The target is a bacterial ABM domain-containing protein, and the site bound here is a mostly helical surface bordered by strands.

Target sequence: MSITVNLYYSGINGNARKFAEEMENSGTAAAIRNEDGNEKYEYFFPMNDPETVLLIDSWRDQNAIDAHHASPMMTTIAHLRNKYDLHMKVERYVSDTVEVPSSDVKFIRE

Starting binder, an antibody Fv: VH: QVQLQESGPGLVKPSQTLSLTCSFSGFSVSYDGAAYGWIRQPSGKGLEWLAHIYAGRSALYNPSLKSRLTISKDTSKNQVSLKITSVTAADTAVYFCARLDEEDFNFDSWGQGTLVTVSS VL: DIQMTQSTSSLSASVGDRVTITCRASQSIIFGLNWYQQKPGKAVKLLIYWASNLESGVPSRFSGSGSGTDYTLTISSLQQEDFATYFCQQPYDKPYTFGQGTKLEIK

Predicted starting complex, target first:
């Protein structure tokens, strides 16, 4: 079952957004997206909280996450988190693969 | 409070397999923010990292010992185990289990250690 | 492999002394190293991570500093319970490696 982890990075002085920008600009986020079993690695900005960045981080299974945790990308992430003095809150979910309800199909553009 | 307790044979003869078990309390070895592993210390010497295992049972080994090491995890018993094959006197050491915090990359919880002596 | 060297294997000091223990990495490490305290028959304790961050529950008399290849652990006013062996450890590159240790003894 797919596993999704929501990571909320919080800091001051816009540091969470600078962190996310450096993850993208350095090519680190792109490299993570190319890891075997990565299904999503995207940064989002809360509309009313400029000091928080959400990372949605989805993987095929726990073995894919283990390989990611063993990778040099984890050292890069830890370095950048420390550079920008960020704090992190983590929420972990297992995917529910229920099909799209028929009531929602009319809102989906193909 | 996180607690780790090593269990081992005390004495092992040369060429045999050394088996060690670490029991964890106060947290689950299924927790994805940590890895669980083994570090040893020969008498009067420094610490040597041996192996650690992740939440999904993937493992990393010290390359100098990799061919002789097997680390495994039993989530139902909340335990992590290490086997070292073909032991010699050089494997005589105090063996520690430890938890690696994967966010800050430090060994934040250790057991008290168990002495294993390899002797005929 | 990144080798960690603690050039002093044993150090004698008295209660109340200021003590400095050094550690050198064989190459520059991107973020700082960790310090641990070991007493015989007891669990090893994390003191300092990333060169200067004090672990929760560790007394404020412990501090760390350094960057690149050269790092120090300082005990500002030595207490009776601080007589132990101290290890540095690099968390950057696998295999993880430790210094040989510095034993702090009663003078």
């Amino acid at each position: 079952m797919s596993i999704t982890v929501n990571l909320y990075y919080s800091g001051i002085n816009g540091n969470a957004r600078k962190f996310a920008e450096e993850m993208e600009n350095s090519g680190t986020a792109a490299a993570i997206r190319n890891e075997d079993g990565n299904e999503k690695y995207e940064y989002f900005f809360p509309m009313n909280d400029p000091e928080t960045v959400l990372l949605i981080d989805s993987w095929r299974d726990q073995n894919a996450i283990d390989a990611h945790h063993a990778s040099p990308m984890m050292t890069t992430i830890a370095h950048l988190r420390n550079k920008y003095d960020l704090h992190m809150k983590v929420e972990r979910y297992v995917s529910d693969t229920v099909e799209v309800p028929s009531s929602d199909v009319k809102f989906i553009r193909e | 409070q996180v607690q780790l307790q090593e269990s081992g044979p005390g004495l092992v003869k040369p060429s045999q397999t050394l088996s060690l078990t670490c029991s964890f309390s106060g947290f689950s070895v299924s927790y994805d923010g940590a890895a669980y592993g083994w570090i040893r210390q020969p008498s009067g010497k420094g610490l040597e990292w041996l192996a650690h295992i992740y939440a999904g049972r993937s493992a990393l080994y010290n390359p100098s010992l990799k061919s002789r090491l097997t680390i495994s995890k039993d989530t139902s018993k909340n335990q992590v185990s290490l086997k070292i094959t073909s032991v010699t006197a050089a494997d005589t050491a105090v063996y520690f289990c430890a938890r690696l915090d994967e966010e800050d990359f430090n060994f934040d919880s250790w057991g008290q250690g168990t002495l294993v002596t390899v002797s005929s | 492999d990144i080798q960690m060297t603690q050039s002093t294997s044993s150090l004698s000091a008295s209660v109340g002394d200021r003590v400095t223990i050094t550690c050198r990495a064989s190459q520059s490490i991107i973020f700082g190293l960790n310090w641990y305290q070991q007493k015989p028959g007891k669990a090893v304790k994390l003191l300092i991570y990333w060169a200067s961050n004090l672990e929760s529950g560790v007394p404020s008399r412990f501090s760390g500093s350094g960057s690149g290849t050269d790092y120090t652990l300082t005990i500002s006013s030595l207490q009776q319970e601080d007589f132990a062996t101290y290890f540095c450890q690099q968390p950057y590159d696998k295999p993880y490696t430790f210094g040989q240790g510095t034993k702090l003894e009663i003078k």

The target's helices contribute Gln62, Asn63, Asp66, His69, Ala70, Met74, Thr75, Ala78, His79, Arg81 and Asn82, and its strands add Leu7, Met88, Val90 and Arg92. Residues are numbered sequentially along each chain, without an antibody numbering scheme. All structures and binding effects described here are computed predictions, not experimental measurements.

What happens when heavy-chain tyrosine 54 is changed to phenylalanine?

The variant ranks far worse than the starting design. Tyr54, in CDR-H2, lies against the target's Asp66, His69 and Ala70, and with phenylalanine the binder cannot be placed reliably. Only the hydroxyl is removed, which suggests that it matters, although the contacts do not show why.

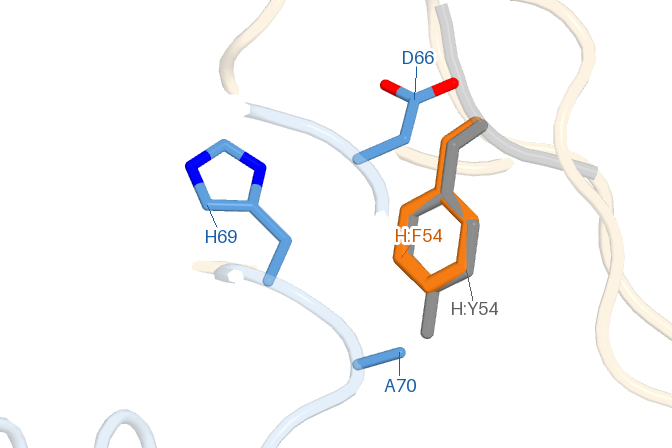
Heavy-chain tyrosine 54 to phenylalanine, with the old side chain gray, the new one orange, and target Asp66, His69 and Ala70 blue. In every panel, a dashed line is a polar contact in that particular model; the text follows the consensus of the predictions, so the two can differ.

What comes of combining heavy-chain aspartate 32 to histidine, glycine 56 to tyrosine and phenylalanine 105 to methionine with light-chain tyrosine 92 to glutamine?

Computed binding goes down sharply, and no dependable complex emerges. Beforehand, heavy-chain Asp32 bonds with target Gln62 and Arg92, and the Gly56 backbone with target Asp66. Heavy-chain Phe105 and light-chain Tyr92 together cover target Met74, Thr75 and Ala78. No single change can be blamed.

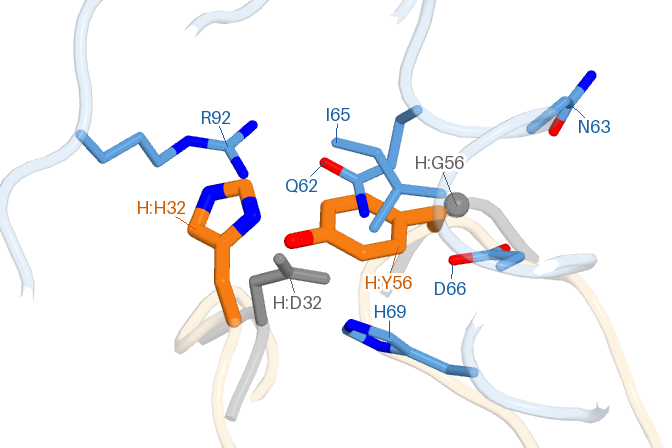
Heavy-chain glycine 56 to tyrosine and aspartate 32 to histidine, overlaid on the earlier pose near target Gln62, Asp66 and Arg92.

How does changing heavy-chain tyrosine 54 to threonine fare?

It ranks far worse, with no trustworthy binding arrangement. Threonine has a hydroxyl but is probably too short to replace a ring spanning target Asp66, His69 and Ala70.

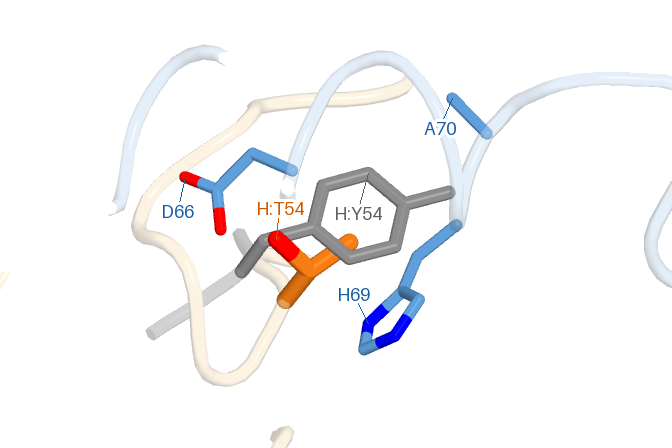
Heavy-chain tyrosine 54 to threonine, overlaid on the earlier pose beside target Asp66, His69 and Ala70.

What is the effect of changing heavy-chain glutamate 103 to tyrosine?

The predicted effect is strongly positive, and this variant becomes the running best. In CDR-H3, glutamate touches target Met88 and hydrogen-bonds through its backbone to Arg81. Tyrosine keeps both contacts and also reaches target Met74 and Val90, while heavy-chain Asp32 settles against Arg92. An aromatic ring plausibly suits this greasy patch better than a carboxylate, which is costly to take out of water.

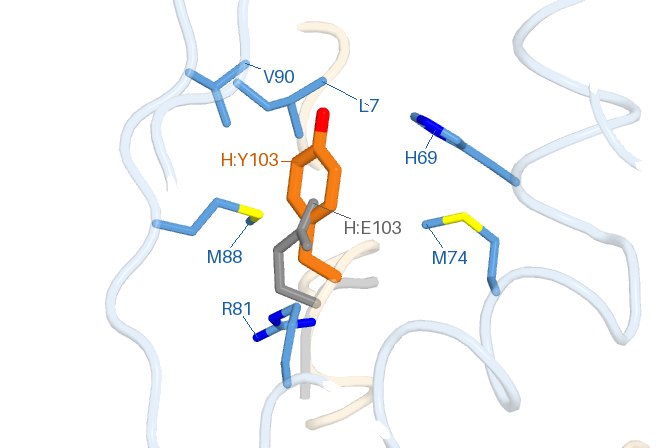
Heavy-chain glutamate 103 to tyrosine, among target Met74, Arg81, Met88 and Val90.

And next door, heavy-chain glutamate 102 to asparagine?

This variant is predicted to bind more tightly, and the change is carried forward. Both residues rest against target His69 and hydrogen-bond to it, so the contacts leave the gain unexplained. Perhaps a shorter, neutral amide makes the bond without burying a charge.

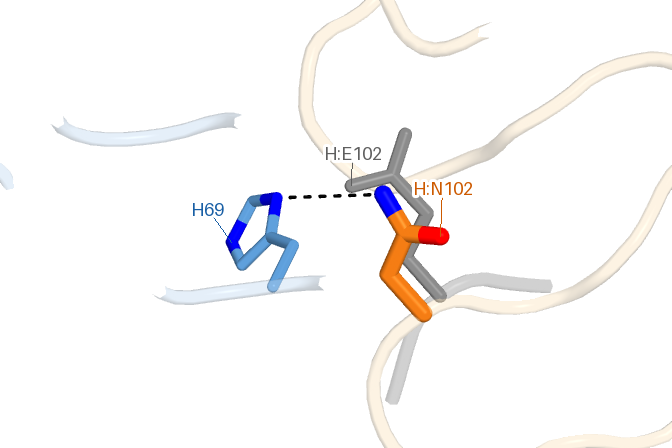
Heavy-chain glutamate 102 to asparagine, beside target His69.

Where does changing light-chain isoleucine 30 to aspartate leave the design?

It ranks about level with the running best and is not kept. Either side chain at this CDR-L1 position only grazes target His79. Elsewhere, heavy-chain Asp104 gains a hydrogen bond to target Asn82, while light-chain Phe31 loses touch with Thr75.

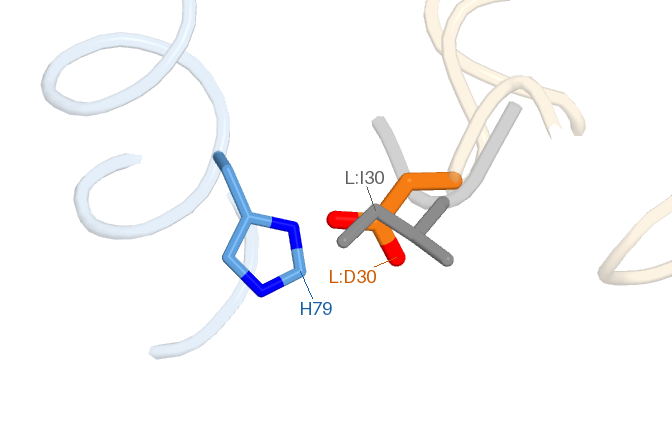
Light-chain isoleucine 30 to aspartate, near target His79.

What follows from changing heavy-chain aspartate 104 to arginine?

By the model, this variant is far less likely to bind. Asp104, in CDR-H3, forms a salt bridge with target Arg81, whereas the arginine variant finds no convincing fit. Reversing the charge probably turns attraction into repulsion.

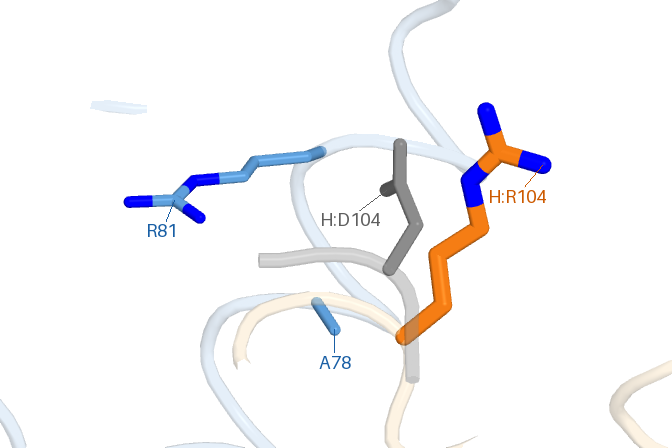
Heavy-chain aspartate 104 to arginine, with target Ala78 and Arg81.

How does light-chain phenylalanine 31 to aspartate compare?

Computed binding is essentially unchanged, so the running best stands. The CDR-L1 ring leans on target Thr75 and His79, while aspartate instead hydrogen-bonds to His79 and Asn82. The polar contacts appear to be worth about as much as the packing they replace.

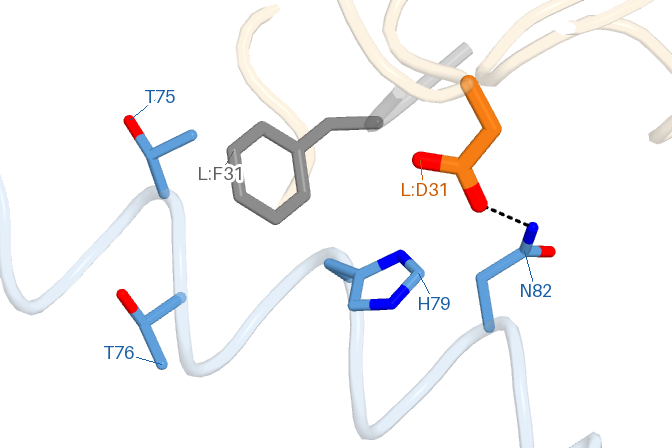
Light-chain phenylalanine 31 to aspartate, near target Thr75, His79 and Asn82.

What about heavy-chain aspartate 104 to tyrosine?

The predicted effect is strongly negative. The salt bridge to target Arg81 disappears, and tyrosine makes no lasting contact in its place. Since both a neutral and a positive replacement do badly, the lost charge pair is a likely cause, though both also add bulk.

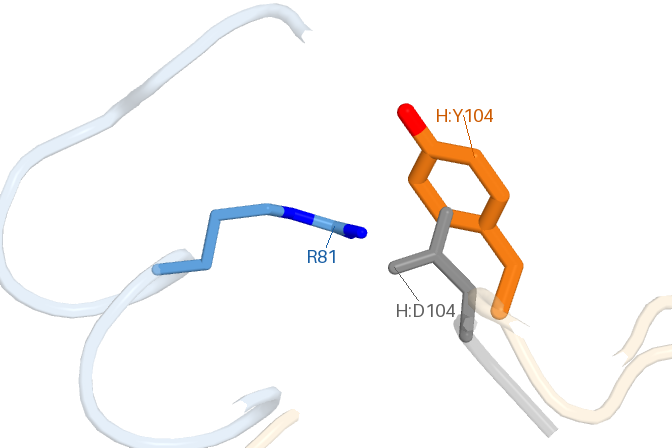
Heavy-chain aspartate 104 to tyrosine, beside target Arg81.

What results when heavy-chain aspartate 32 to tryptophan, arginine 57 to aspartate and phenylalanine 105 to leucine join light-chain phenylalanine 31 to aspartate?

Computed binding goes up, and all four changes enter the running best. In CDR-H1, Trp32 gives up aspartate's hydrogen bonds to target Gln62 and His69 and its salt bridge to Arg92. It lies against Val90 and Arg92 and removes a negative charge close to target Asp66, which may help.

Heavy-chain Asp57 retains the backbone bond to target Asp66, and Leu105 holds target Met74 and Thr75 but loses Ala78. Light-chain Asp31 again bonds to His79 and Asn82, while light-chain Trp50 gains Thr75 and trades packing against Asn82 for a backbone hydrogen bond. Asp31 alone makes little difference, so the gain presumably comes from the other changes or the combination.

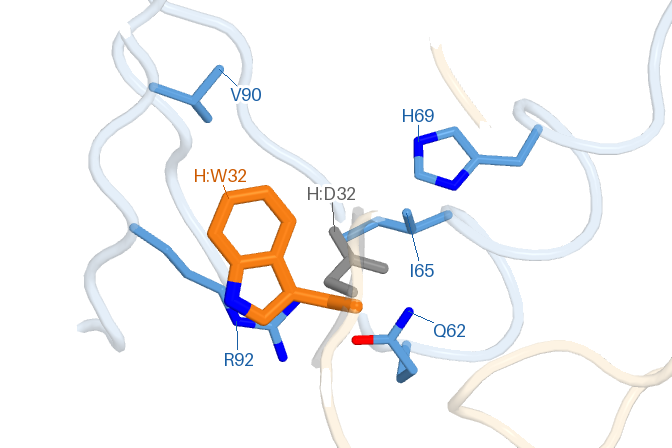
Heavy-chain aspartate 32 to tryptophan, among target Gln62, His69, Val90 and Arg92.

How does the design respond to heavy-chain tyrosine 54 to asparagine?

It is predicted to bind far more weakly. Asparagine still meets target Asp66 but no longer reaches His69 or Ala70. Light-chain Asp31 also loses its hold on target His79 and Asn82, and new packing by heavy-chain Trp32 and light-chain Trp50 does not compensate. Taken with phenylalanine and threonine, this suggests that position 54 needs ring and hydroxyl together.

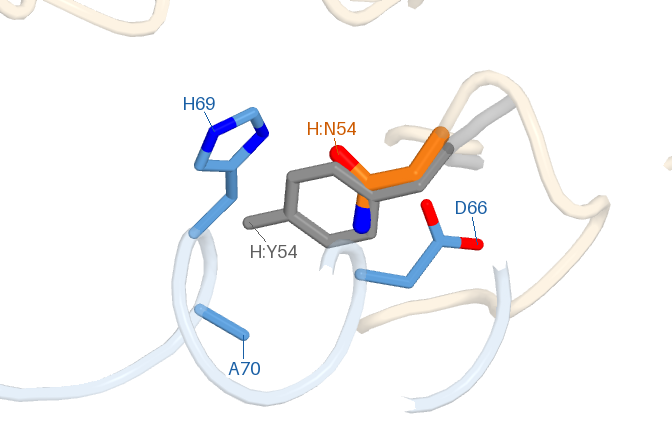
Heavy-chain tyrosine 54 to asparagine, facing target Asp66, His69 and Ala70.

What do heavy-chain alanine 55 to tyrosine, asparagine 102 to tyrosine and aspartate 104 to glutamate do alongside light-chain proline 91 to leucine?

Together they rank far worse. On the heavy chain, Tyr55 adds contact with target Arg92, Tyr102 loses the hydrogen bond to His69, and Glu104 keeps the Arg81 salt bridge while bonding to Asn82. Light-chain position 91 only brushes target Thr75 either way. Among other shifts, heavy-chain Leu60 leaves target Ala70 and light-chain Asp31 leaves His79. The lost bonds, or a CDR-L3 loop loosened without proline, could be responsible, but neither is tested alone.

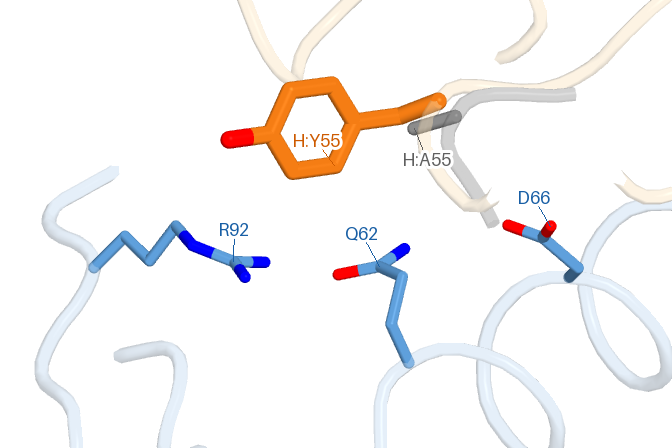
Heavy-chain alanine 55 to tyrosine, near target Gln62, Asp66 and Arg92.

What if light-chain lysine 94 is changed to phenylalanine?

The predicted effect is neutral, and lysine stays. Its hydrogen bond from CDR-L3 to the backbone of target Ala70 gives way to a glancing contact, suggesting that this bond contributes little.

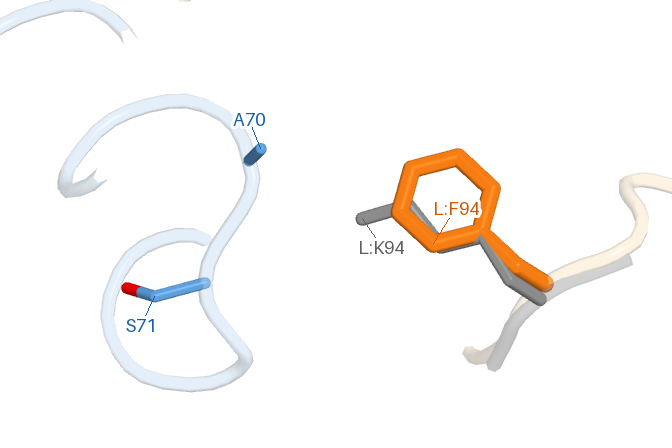
Light-chain lysine 94 to phenylalanine, beside target Ala70 and Ser71.

Where does heavy-chain leucine 60 to valine rank?

It roughly ties with the running best and is not adopted. Leucine, in CDR-H2, sits against target Ala70, which the shorter valine hardly reaches. Close packing here seems dispensable.

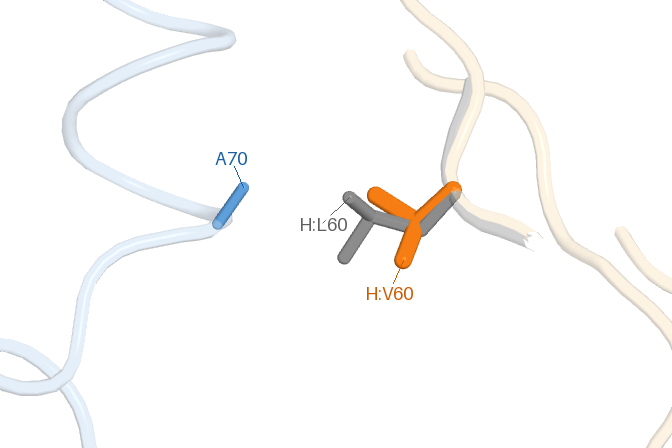
Heavy-chain leucine 60 to valine, next to target Ala70.

What does heavy-chain alanine 55 to tyrosine do by itself?

Computed binding holds steady, and alanine remains. Tyrosine keeps the CDR-H2 contact with target Gln62 and adds Arg92, so more contact need not mean a better rank. The earlier drop in the combination containing Tyr55 therefore probably involves its companion changes.

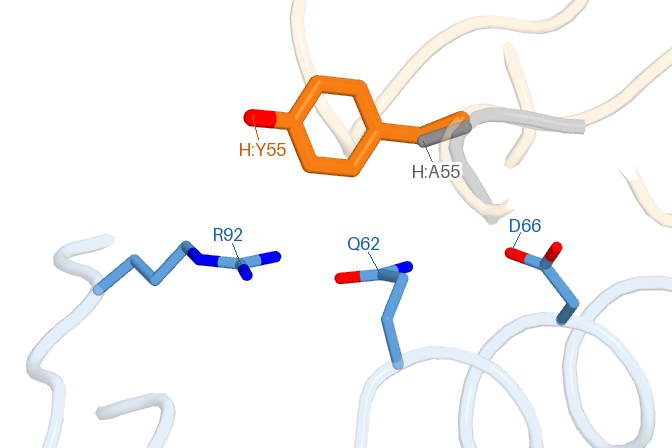
Heavy-chain alanine 55 to tyrosine, with target Gln62, Asp66 and Arg92.

How do heavy-chain serine 58 to methionine and leucine 60 to isoleucine fare with light-chain asparagine 53 to histidine and tyrosine 92 to phenylalanine?

The variant ranks about the same and is not carried forward. Heavy-chain Met58 loses the side-chain hydrogen bond to target Asp66 but keeps the backbone one and adds Ala67. Heavy-chain Ile60 and light-chain Phe92 preserve contact with target Ala70 and Thr75, respectively. Light-chain His53, like asparagine, bonds to target Asn82, now at its backbone, while light-chain Asp31 and Trp50 lose their bonds to that residue. The changes may each be mild, or they may cancel.

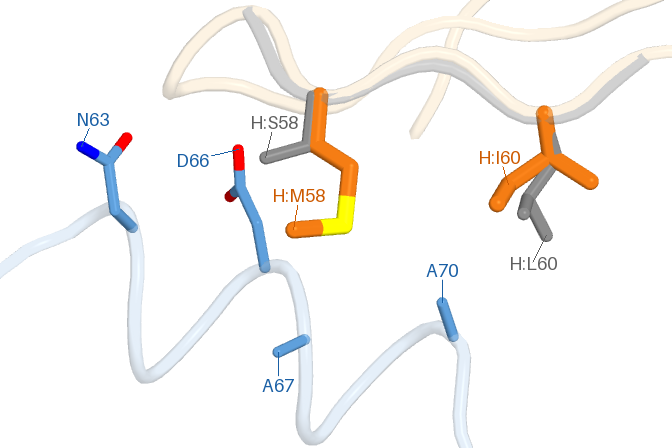
Heavy-chain serine 58 to methionine and leucine 60 to isoleucine, along target Asn63, Asp66, Ala67 and Ala70.

The best design overall ranks far better than the start and has a confidently predicted interface. It carries heavy-chain Trp32, Asp57, Asn102, Tyr103 and Leu105, plus light-chain Asp31.

Its sequence: VH: QVQLQESGPGLVKPSQTLSLTCSFSGFSVSYWGAAYGWIRQPSGKGLEWLAHIYAGDSALYNPSLKSRLTISKDTSKNQVSLKITSVTAADTAVYFCARLDNYDLNFDSWGQGTLVTVSS VL: DIQMTQSTSSLSASVGDRVTITCRASQSIIDGLNWYQQKPGKAVKLLIYWASNLESGVPSRFSGSGSGTDYTLTISSLQQEDFATYFCQQPYDKPYTFGQGTKLEIK

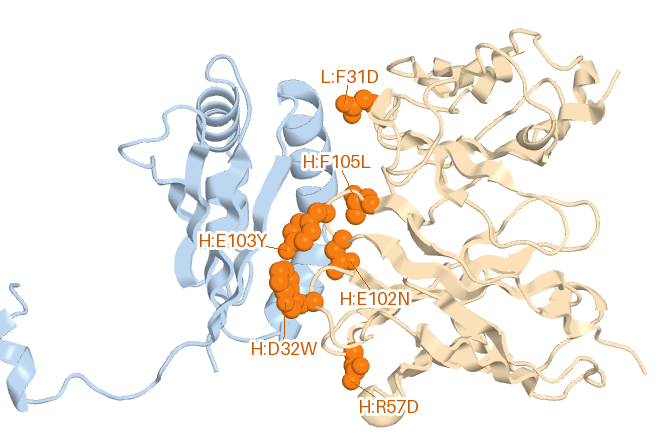
The whole final complex, with the target pale blue, the binder pale orange, and side chains that differ from the start as orange spheres.

Against this target, the predictions favor an interface carried by the heavy chain. They call for tyrosine at 54 across target Asp66, His69 and Ala70, an aromatic such as tyrosine at 103 against Met74 and Met88, aspartate at 104 opposite Arg81, and a small, neutral hydrogen-bonding side chain at 102 beside His69. Backbone bonds from heavy-chain positions 56 to 58 hold target Asp66. Heavy-chain Trp32, Asp57 and Leu105 are supported only as part of a group.

Heavy-chain positions 55 and 60 and light-chain positions 30, 31 and 94 tolerate the alternatives tried. The predictions argue against replacing heavy-chain Tyr54, even with phenylalanine, returning glutamate to heavy-chain 102 or 103, or facing target Arg81 with a positive or bulky side chain at 104.